# Tuning an antibody Fv against transmembrane and TPR repeat-containing protein 2

Target, a stretch of transmembrane and TPR repeat-containing protein 2: MPMLLLAIFVARLEDLKAFSPYPAALMNLGAILHLNGRLQKAEANYLRALQLKPDDIITQSNLRKLWNIMEKQGLKTSKT

Starting antibody Fv: VH: QVQLTESGPGLVAPSQSLSITCTVSGFSRPSIGDHWVRQPPGKGLEWLVVIWDDDDKNYNSALKSRLSISKDNSKSQVFLKMNSLQTDDTAMYYCAREFLMDYWGQGTTLTVSS VL: DIELTQSPATLSVTPGDSVSLSCRASQSVHFAVHWYQQKSHESPRLLIKYADSLESGIPSRFSGSGSGTDFTLSINSVETEDFGMYFCQQIRSTPRTFGGGTKLEIK

Backbone model:
């Protein structure tokens, strides 16, 4: 493997961890999207926050309430 | 050292009602949610119902007409009632706590038999 | 209801083998899938939350992956205490359905 390709590969692996948003920022963006009616995008941001901080009670509560609204409206999670 | 302990009648006749109590100790903050799950002998797990911290509830729709859930936070207790029991309601009944269901009781056996 | 299909139903292995257990959802649940272990006469024990997050106190030989509809639990170098039943659960939709389980057994 060329040294340049290996360096790019290693940097991309490290960048995936380094570019992870803060859980609180993802939760706040989810809440803003939720209030603006962007329910599937709100869901995605709450779930990303919970992957980073699975025990965050505020995000869990927000997501639970969002899921109830989505189920009443018949909105499914986007594929992937 | 969170502990959940289910207590119930053990044996009940068909058409009667089930009442089970989950008593929680070692949990120092308000619960987000409390769930009931059952497992028939040698079979898989069936989620039944949840009560959330704001008293909102979600039910397994197949059983909703027969289920009720309530809680008493001052006693750290959660209650399940199920009406019109039949033999296929025979199962181990578990309570579980939190949004993630990461705390489980040891379960209590219900046998529905004439 | 969202159905979860686990495969294989039974997996027979020798301690030290590495294994993968499959869970497939009938519609997308993003990564709102949990994995549980249940040994005989015990309650379920949470292993993996949100598809890939290891629960505190669970050995690092357990890992999870997947999103959408296809999920995998992996056990690297199975130990004797790992034999038992494994269930996936989706938490996206009511009811929070469980898969039918995979039995991990010796030999």

The site is largely helical, with Leu47, Arg64 and Trp67 among its side chains, and takes in loops at Pro54–Asp55 and Leu75–Thr80. Antibody residues carry H: (heavy) or L: (light), while unprefixed residues are the target's. Numbering is sequential along each chain. All structures and effects here are computed predictions, and real binding may differ.

## The heavy chain beside Arg64 and Asn68

The first variant puts tryptophan in place of H:Phe99, which rests against Gln60, Arg64 and Trp67. What this produces is essentially unaltered predicted binding, so the starting design remains the running best. Tryptophan meets the same residues, suggesting that either aromatic ring serves.

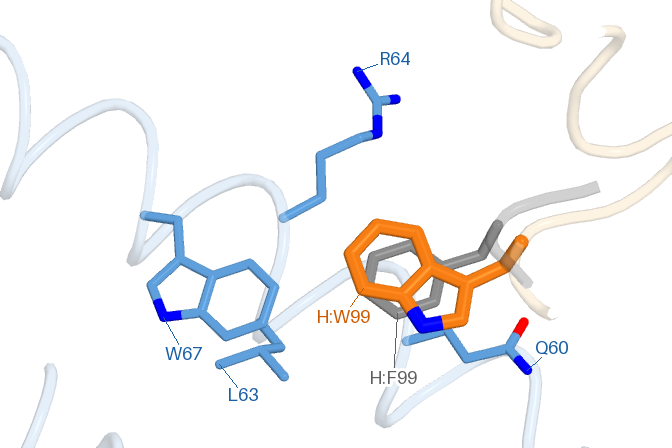
Tryptophan in place of H:Phe99 near Gln60, Arg64 and Trp67, with the old side chain gray, the new orange and the target's residues blue. Only one of the repeated predictions is pictured each time, with dashes for its possible hydrogen bonds; the discussion ignores those that don't recur across predictions.

H:Asn58 hydrogen-bonds to Asn68. Methionine in its place is predicted to be about equivalent to the running best and is not kept. It only grazes Asn68 and Glu71, so the lost hydrogen bond probably contributes little.

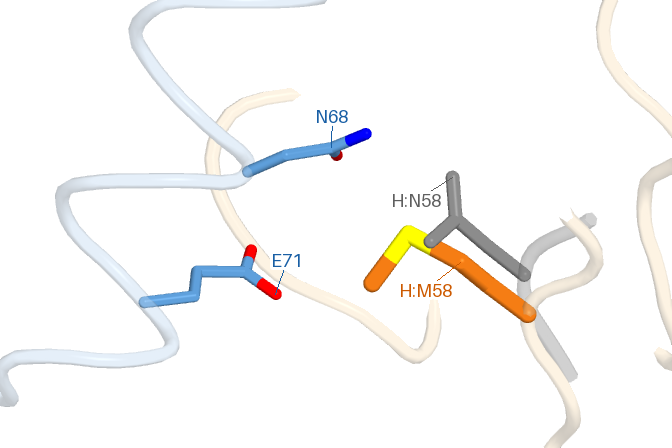
Methionine in place of H:Asn58, beside Asn68 and Glu71.

## The light chain, from Gln51 to the Thr77 loop

Next come valine in place of L:Ser53, which hydrogen-bonds to the Gln51 backbone, and tyrosine in place of L:Ser93, which just brushes Glu71. Predicted binding improves, and the pair becomes the running best. Valine lies against Gln51 and Pro54, while tyrosine covers Glu71 and hydrogen-bonds to the Thr77 backbone. Tyrosine's longer reach may help, but the credit cannot be divided.

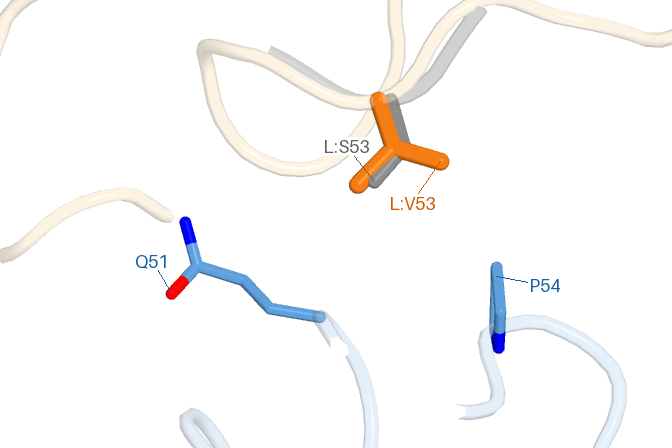
Valine in place of L:Ser53, with Gln51 and Pro54.

L:Phe31 sits against Leu47 and Gln51. Isoleucine in its place seems, in the model, to help binding and is carried forward. It keeps those partners, and neighbouring L:His30 regains contact with Thr77. A smaller, branched hydrophobic side chain may let this loop settle more comfortably.

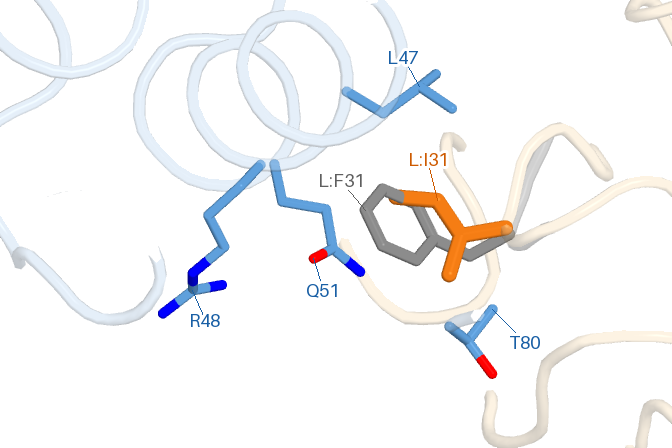
Isoleucine in place of L:Phe31, with Leu47, Arg48, Gln51 and Thr80.

L:Arg92 forms a salt bridge with Glu43, leans on Trp67 and Thr77, and hydrogen-bonds to the Leu75 backbone. If tyrosine takes its place, predicted binding is far poorer, so arginine stays. Tyrosine hydrogen-bonds to Glu43 and contacts Trp67 and Lys76, but the salt bridge and Leu75 bond disappear, and L:His30 loses the Thr77–Thr80 loop. A neutral ring apparently cannot replace arginine's charge and flexible reach.

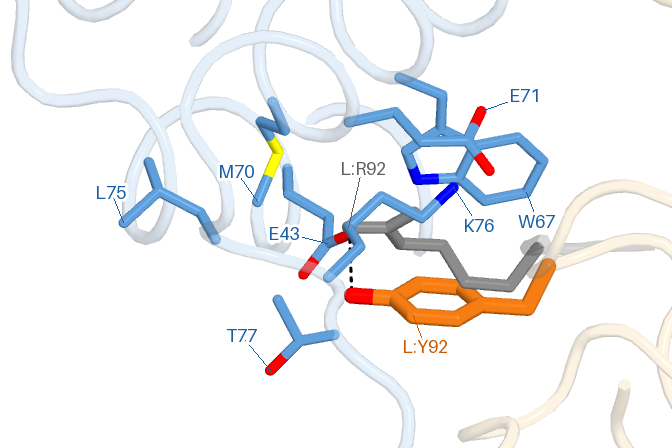
Tyrosine in place of L:Arg92, among Glu43, Trp67, Leu75, Lys76 and Thr77.

## Asp55 and the surface around Leu47

H:Asp102 lies near the similarly charged Asp55. Introduced into the running best, glutamine in its place produces no appreciable change in predicted binding and is not adopted. It makes no lasting target contact. Any repulsion it relieves is probably weak, as is common between charges exposed to water.

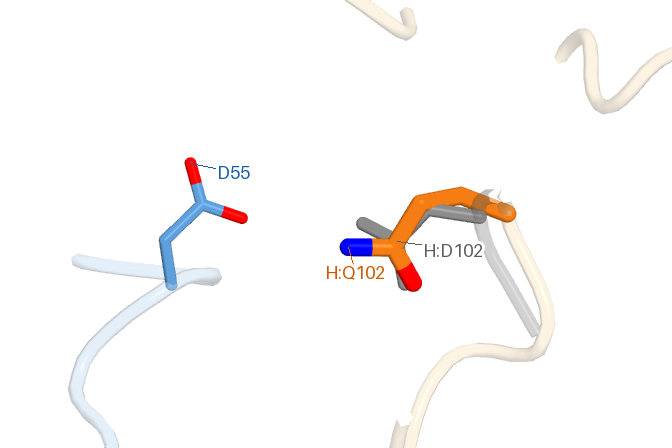
Glutamine in place of H:Asp102, near Asp55.

Another variant has aspartate in place of L:Ile31, which touches Leu47 and Gln51, and phenylalanine in place of L:Tyr93, which touches Glu71 and bonds to the Thr77 backbone. What the pair produces is weaker predicted binding, and it is dropped. Aspartate hydrogen-bonds to Gln51 but abandons Leu47. Phenylalanine keeps Glu71 but, lacking a hydroxyl, loses the Thr77 bond. Either loss could be responsible.

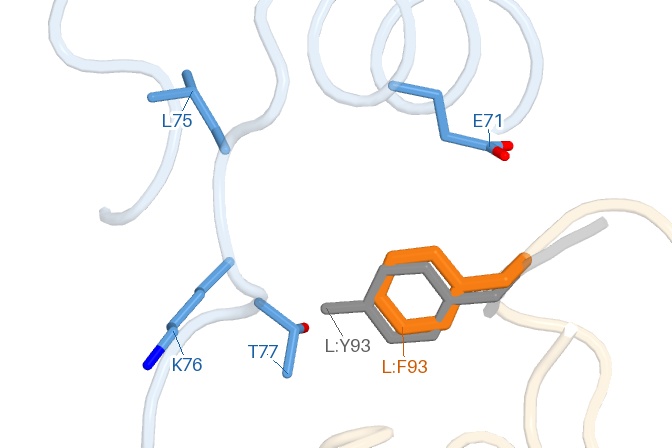
Phenylalanine in place of L:Tyr93, with Glu71, Leu75, Lys76 and Thr77.

Now phenylalanine goes in place of H:Ile32, currently against Gln60 and Ser61, and leucine in place of L:Ala32, against Trp67. Compared with the running best, modelled binding is weaker, and neither is kept. Phenylalanine contacts Ile57 instead, and leucine adds Leu47, while L:His30 loses Thr77 and Ser78. The extra bulk at either position may disturb the fit.

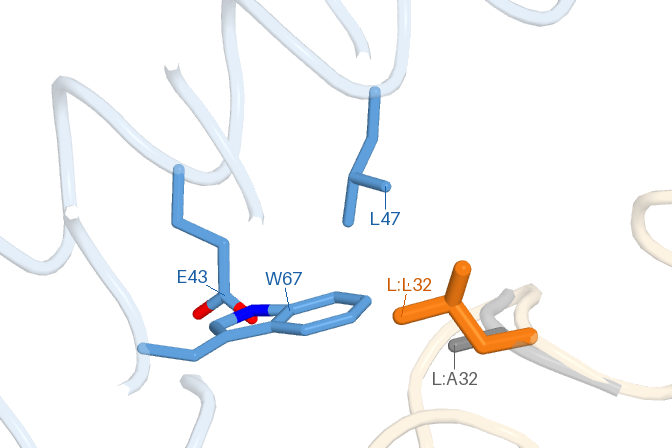
Leucine in place of L:Ala32, with Glu43, Leu47 and Trp67.

L:Ala32 and its Trp67 contact are varied again, with isoleucine in its place, alongside phenylalanine in place of the Thr77-bonded L:Tyr93. Predicted binding worsens, and the running best stands. Isoleucine reaches Leu47 as well as Trp67, but the Thr77 bond goes, as do the bonds from L:Tyr50 to Gln51 and L:Arg92 to Leu75. Crowding and the missing hydroxyl are both plausible causes.

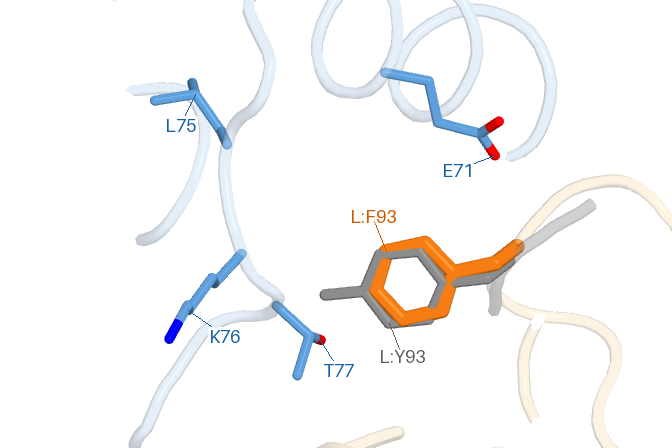
Phenylalanine in place of L:Tyr93, beside Glu71 and Leu75 to Thr77.

The next variant pairs histidine in place of H:Asn58, now only skimming Asn68, with phenylalanine in place of L:Ile31, which contacts Leu47 and Gln51. The combination is predicted to hurt binding and is set aside. Histidine also skims Asn68, while phenylalanine touches Gln51 but misses Leu47. This fits the earlier preference for isoleucine, though histidine may share the blame.

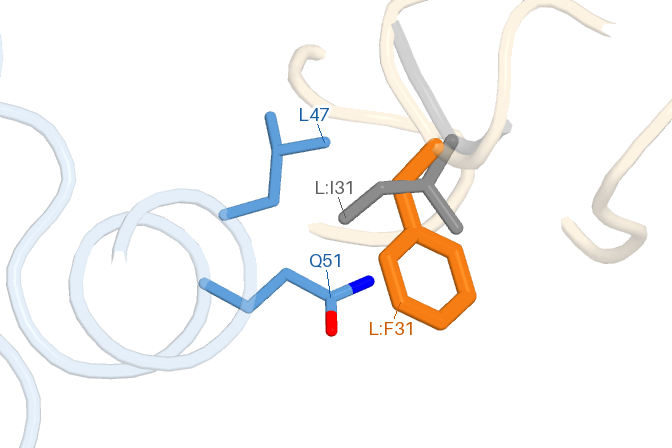
Phenylalanine in place of L:Ile31, with Leu47 and Gln51.

## Around Gln51, Pro54 and Trp67

L:Val53 rests on Gln51. If leucine takes its place, binding is expected to be comparable, so valine stays. Leucine also reaches Pro54, but L:Tyr50 and L:Asp52 lose their hydrogen bonds to Gln51. The changes may offset each other.

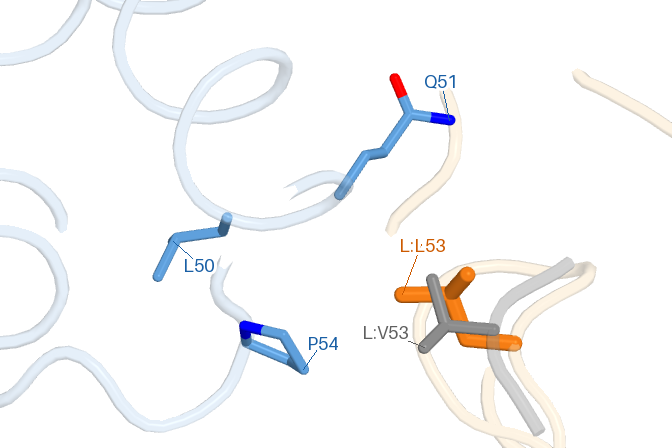
Leucine in place of L:Val53, near Leu50, Gln51 and Pro54.

H:Leu100 lightly brushes Pro54, Asp55 and Gln60, while L:Tyr50 covers Leu47, Leu50 and Pro54 and bonds to Gln51 through the backbone. Valine in place of H:Leu100 with isoleucine in place of L:Tyr50 produces little net change in predicted binding and is not retained. Valine grazes Gln60, isoleucine touches only Gln51, and H:Phe99 picks up Leu50. The contacts do not readily explain why so much lost packing costs so little.

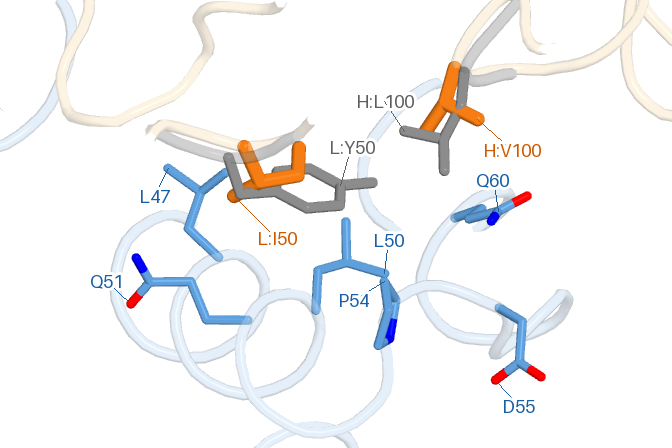
Isoleucine in place of L:Tyr50 and valine in place of H:Leu100, with Leu47, Leu50, Gln51, Pro54 and Gln60.

Another variant places tyrosine at the lightly engaged H:Leu100 and glycine at L:Arg92, the partner of Glu43, Trp67, Leu75 and Thr77. What this produces is far weaker predicted binding, and it is discarded. The model cannot place the antibody reliably, so new contacts are unknown. Losing arginine is a likely cause, given its earlier replacement, but the bulky tyrosine may contribute.

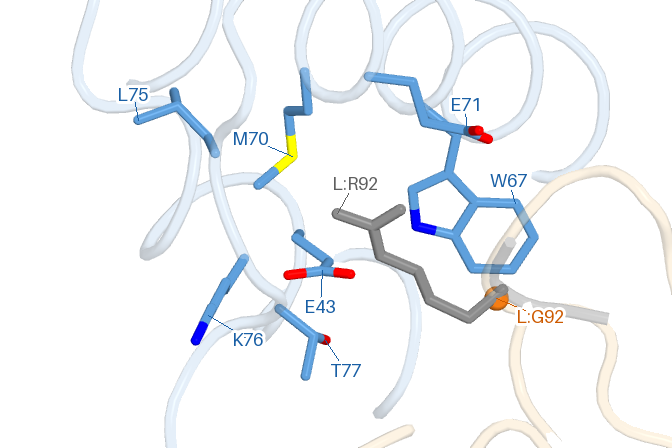
Glycine in place of L:Arg92, laid onto the earlier design's pose near Glu43, Trp67, Leu75 and Thr77.

Serine then goes in place of both L:Val53, against Gln51, and L:Ile91, against Trp67. Predicted binding is stronger than for the running best, which this variant replaces. L:Ser53 restores its hydrogen bond to the Gln51 backbone, and L:Tyr50 and L:Asp52 close in on Gln51. L:Ser91 hardly reaches Trp67. Better seating around Gln51 or more room beside Trp67 could explain the gain.

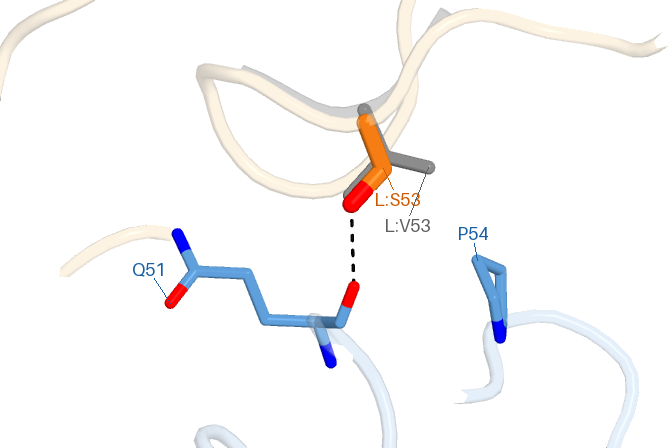
Serine in place of L:Val53, with Gln51 and Pro54.

## Arg64 and the light-chain tyrosines

H:Asp53 forms a salt bridge with Arg64. With glutamate in its place, predicted binding holds about level, and aspartate stays. Glutamate keeps the bridge and adds a hydrogen bond to Ser61, suggesting that an acid of either length suits this position.

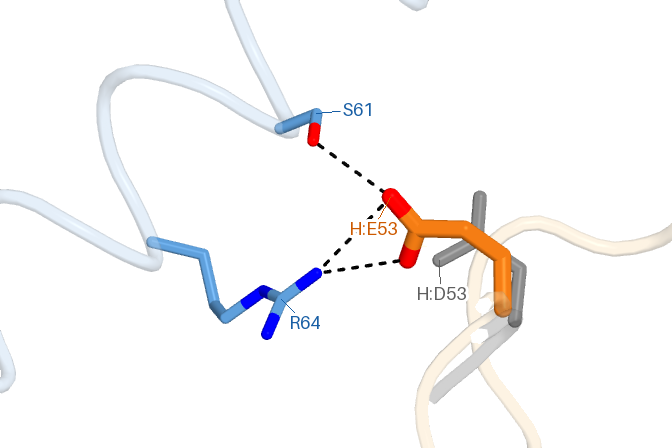
Glutamate in place of H:Asp53, with Ser61 and Arg64.

Arginine in place of L:Tyr50, which spans Leu47, Leu50, Gln51 and Pro54, comes with phenylalanine in place of the Thr77-bonded L:Tyr93. The pair is predicted to hurt binding greatly and is rejected. Arginine touches Leu50 and bonds to Gln60 and the Pro54 backbone, but L:Asp52 and L:Ser53 lose Gln51. Phenylalanine touches Glu71 without the Thr77 bond. Since the variant with isoleucine at L:50 held level, a charge on this partly hydrophobic patch may be more troublesome than losing the ring.

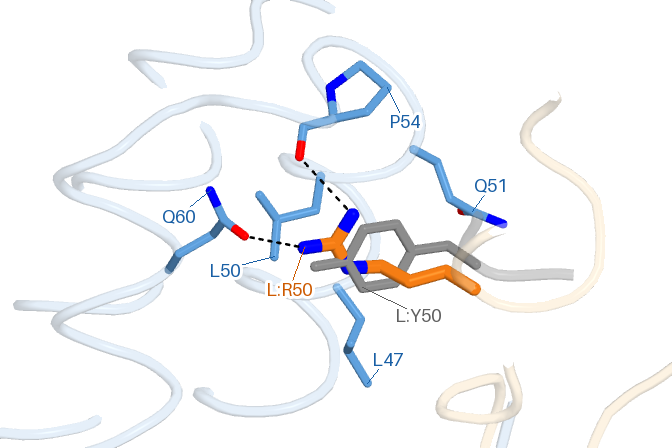
Arginine in place of L:Tyr50, among Leu47, Leu50, Gln51, Pro54 and Gln60.

H:Asp53 pairs with Arg64, and L:Tyr93 bonds to the Thr77 backbone. If isoleucine takes the place of the first and aspartate the second, predicted binding is poorer, so neither is kept. Isoleucine finds no stable partner. Aspartate forms a salt bridge with Lys76, while L:His30 loses Ser78 and Thr80. The new bridge apparently cannot repay the losses.

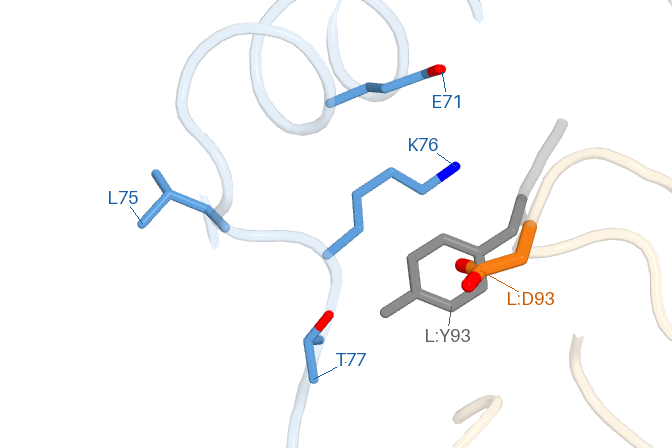
Aspartate in place of L:Tyr93, with Glu71, Leu75, Lys76 and Thr77.

## What this target wants

The best design overall is the variant with serine at L:53 and L:91, predicted to bind far better than the start, with a confidently modelled interface. Its net mutations are isoleucine in place of L:Phe31, serine in place of L:Ile91 and tyrosine in place of L:Ser93.

Final sequence: VH: QVQLTESGPGLVAPSQSLSITCTVSGFSRPSIGDHWVRQPPGKGLEWLVVIWDDDDKNYNSALKSRLSISKDNSKSQVFLKMNSLQTDDTAMYYCAREFLMDYWGQGTTLTVSS VL: DIELTQSPATLSVTPGDSVSLSCRASQSVHIAVHWYQQKSHESPRLLIKYADSLESGIPSRFSGSGSGTDFTLSINSVETEDFGMYFCQQSRYTPRTFGGGTKLEIK

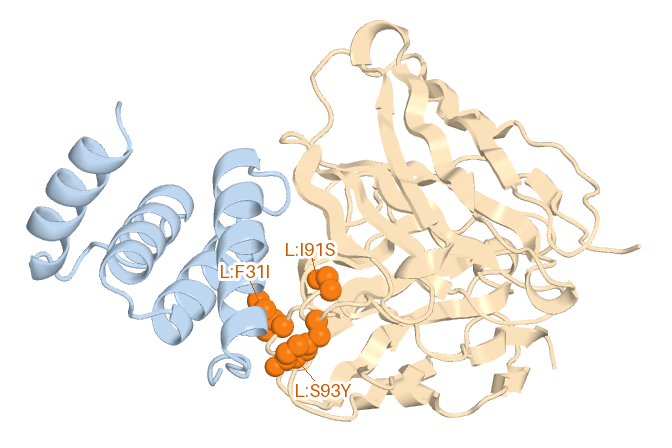
The whole final complex, with the target pale blue, the antibody pale orange and side chains that differ from the start as orange spheres.

The predictions most clearly favor arginine at L:92, linking Glu43, Trp67 and the Leu75 backbone, and isoleucine over phenylalanine at L:31, against Leu47 and Gln51. On the heavy chain, the favored design meets Arg64 with acids at H:53, H:54 and H:56, flanked by aromatic rings at H:52 and H:99.

On evidence from paired mutations only, the predictions also favor tyrosine at L:93 for the Thr77 backbone, small side chains at L:32 and L:91 beside Trp67, and an uncharged, largely hydrophobic one at L:50. Serine at L:53 suits the hydrogen bonding around Gln51, though valine and leucine are tolerated.

The changes tested singly at H:58 and H:102 offer little predicted benefit. The predictions argue against replacing L:Arg92 and, more tentatively, against charges beside Leu47, extra bulk at L:32 and removing the L:Tyr93 hydroxyl.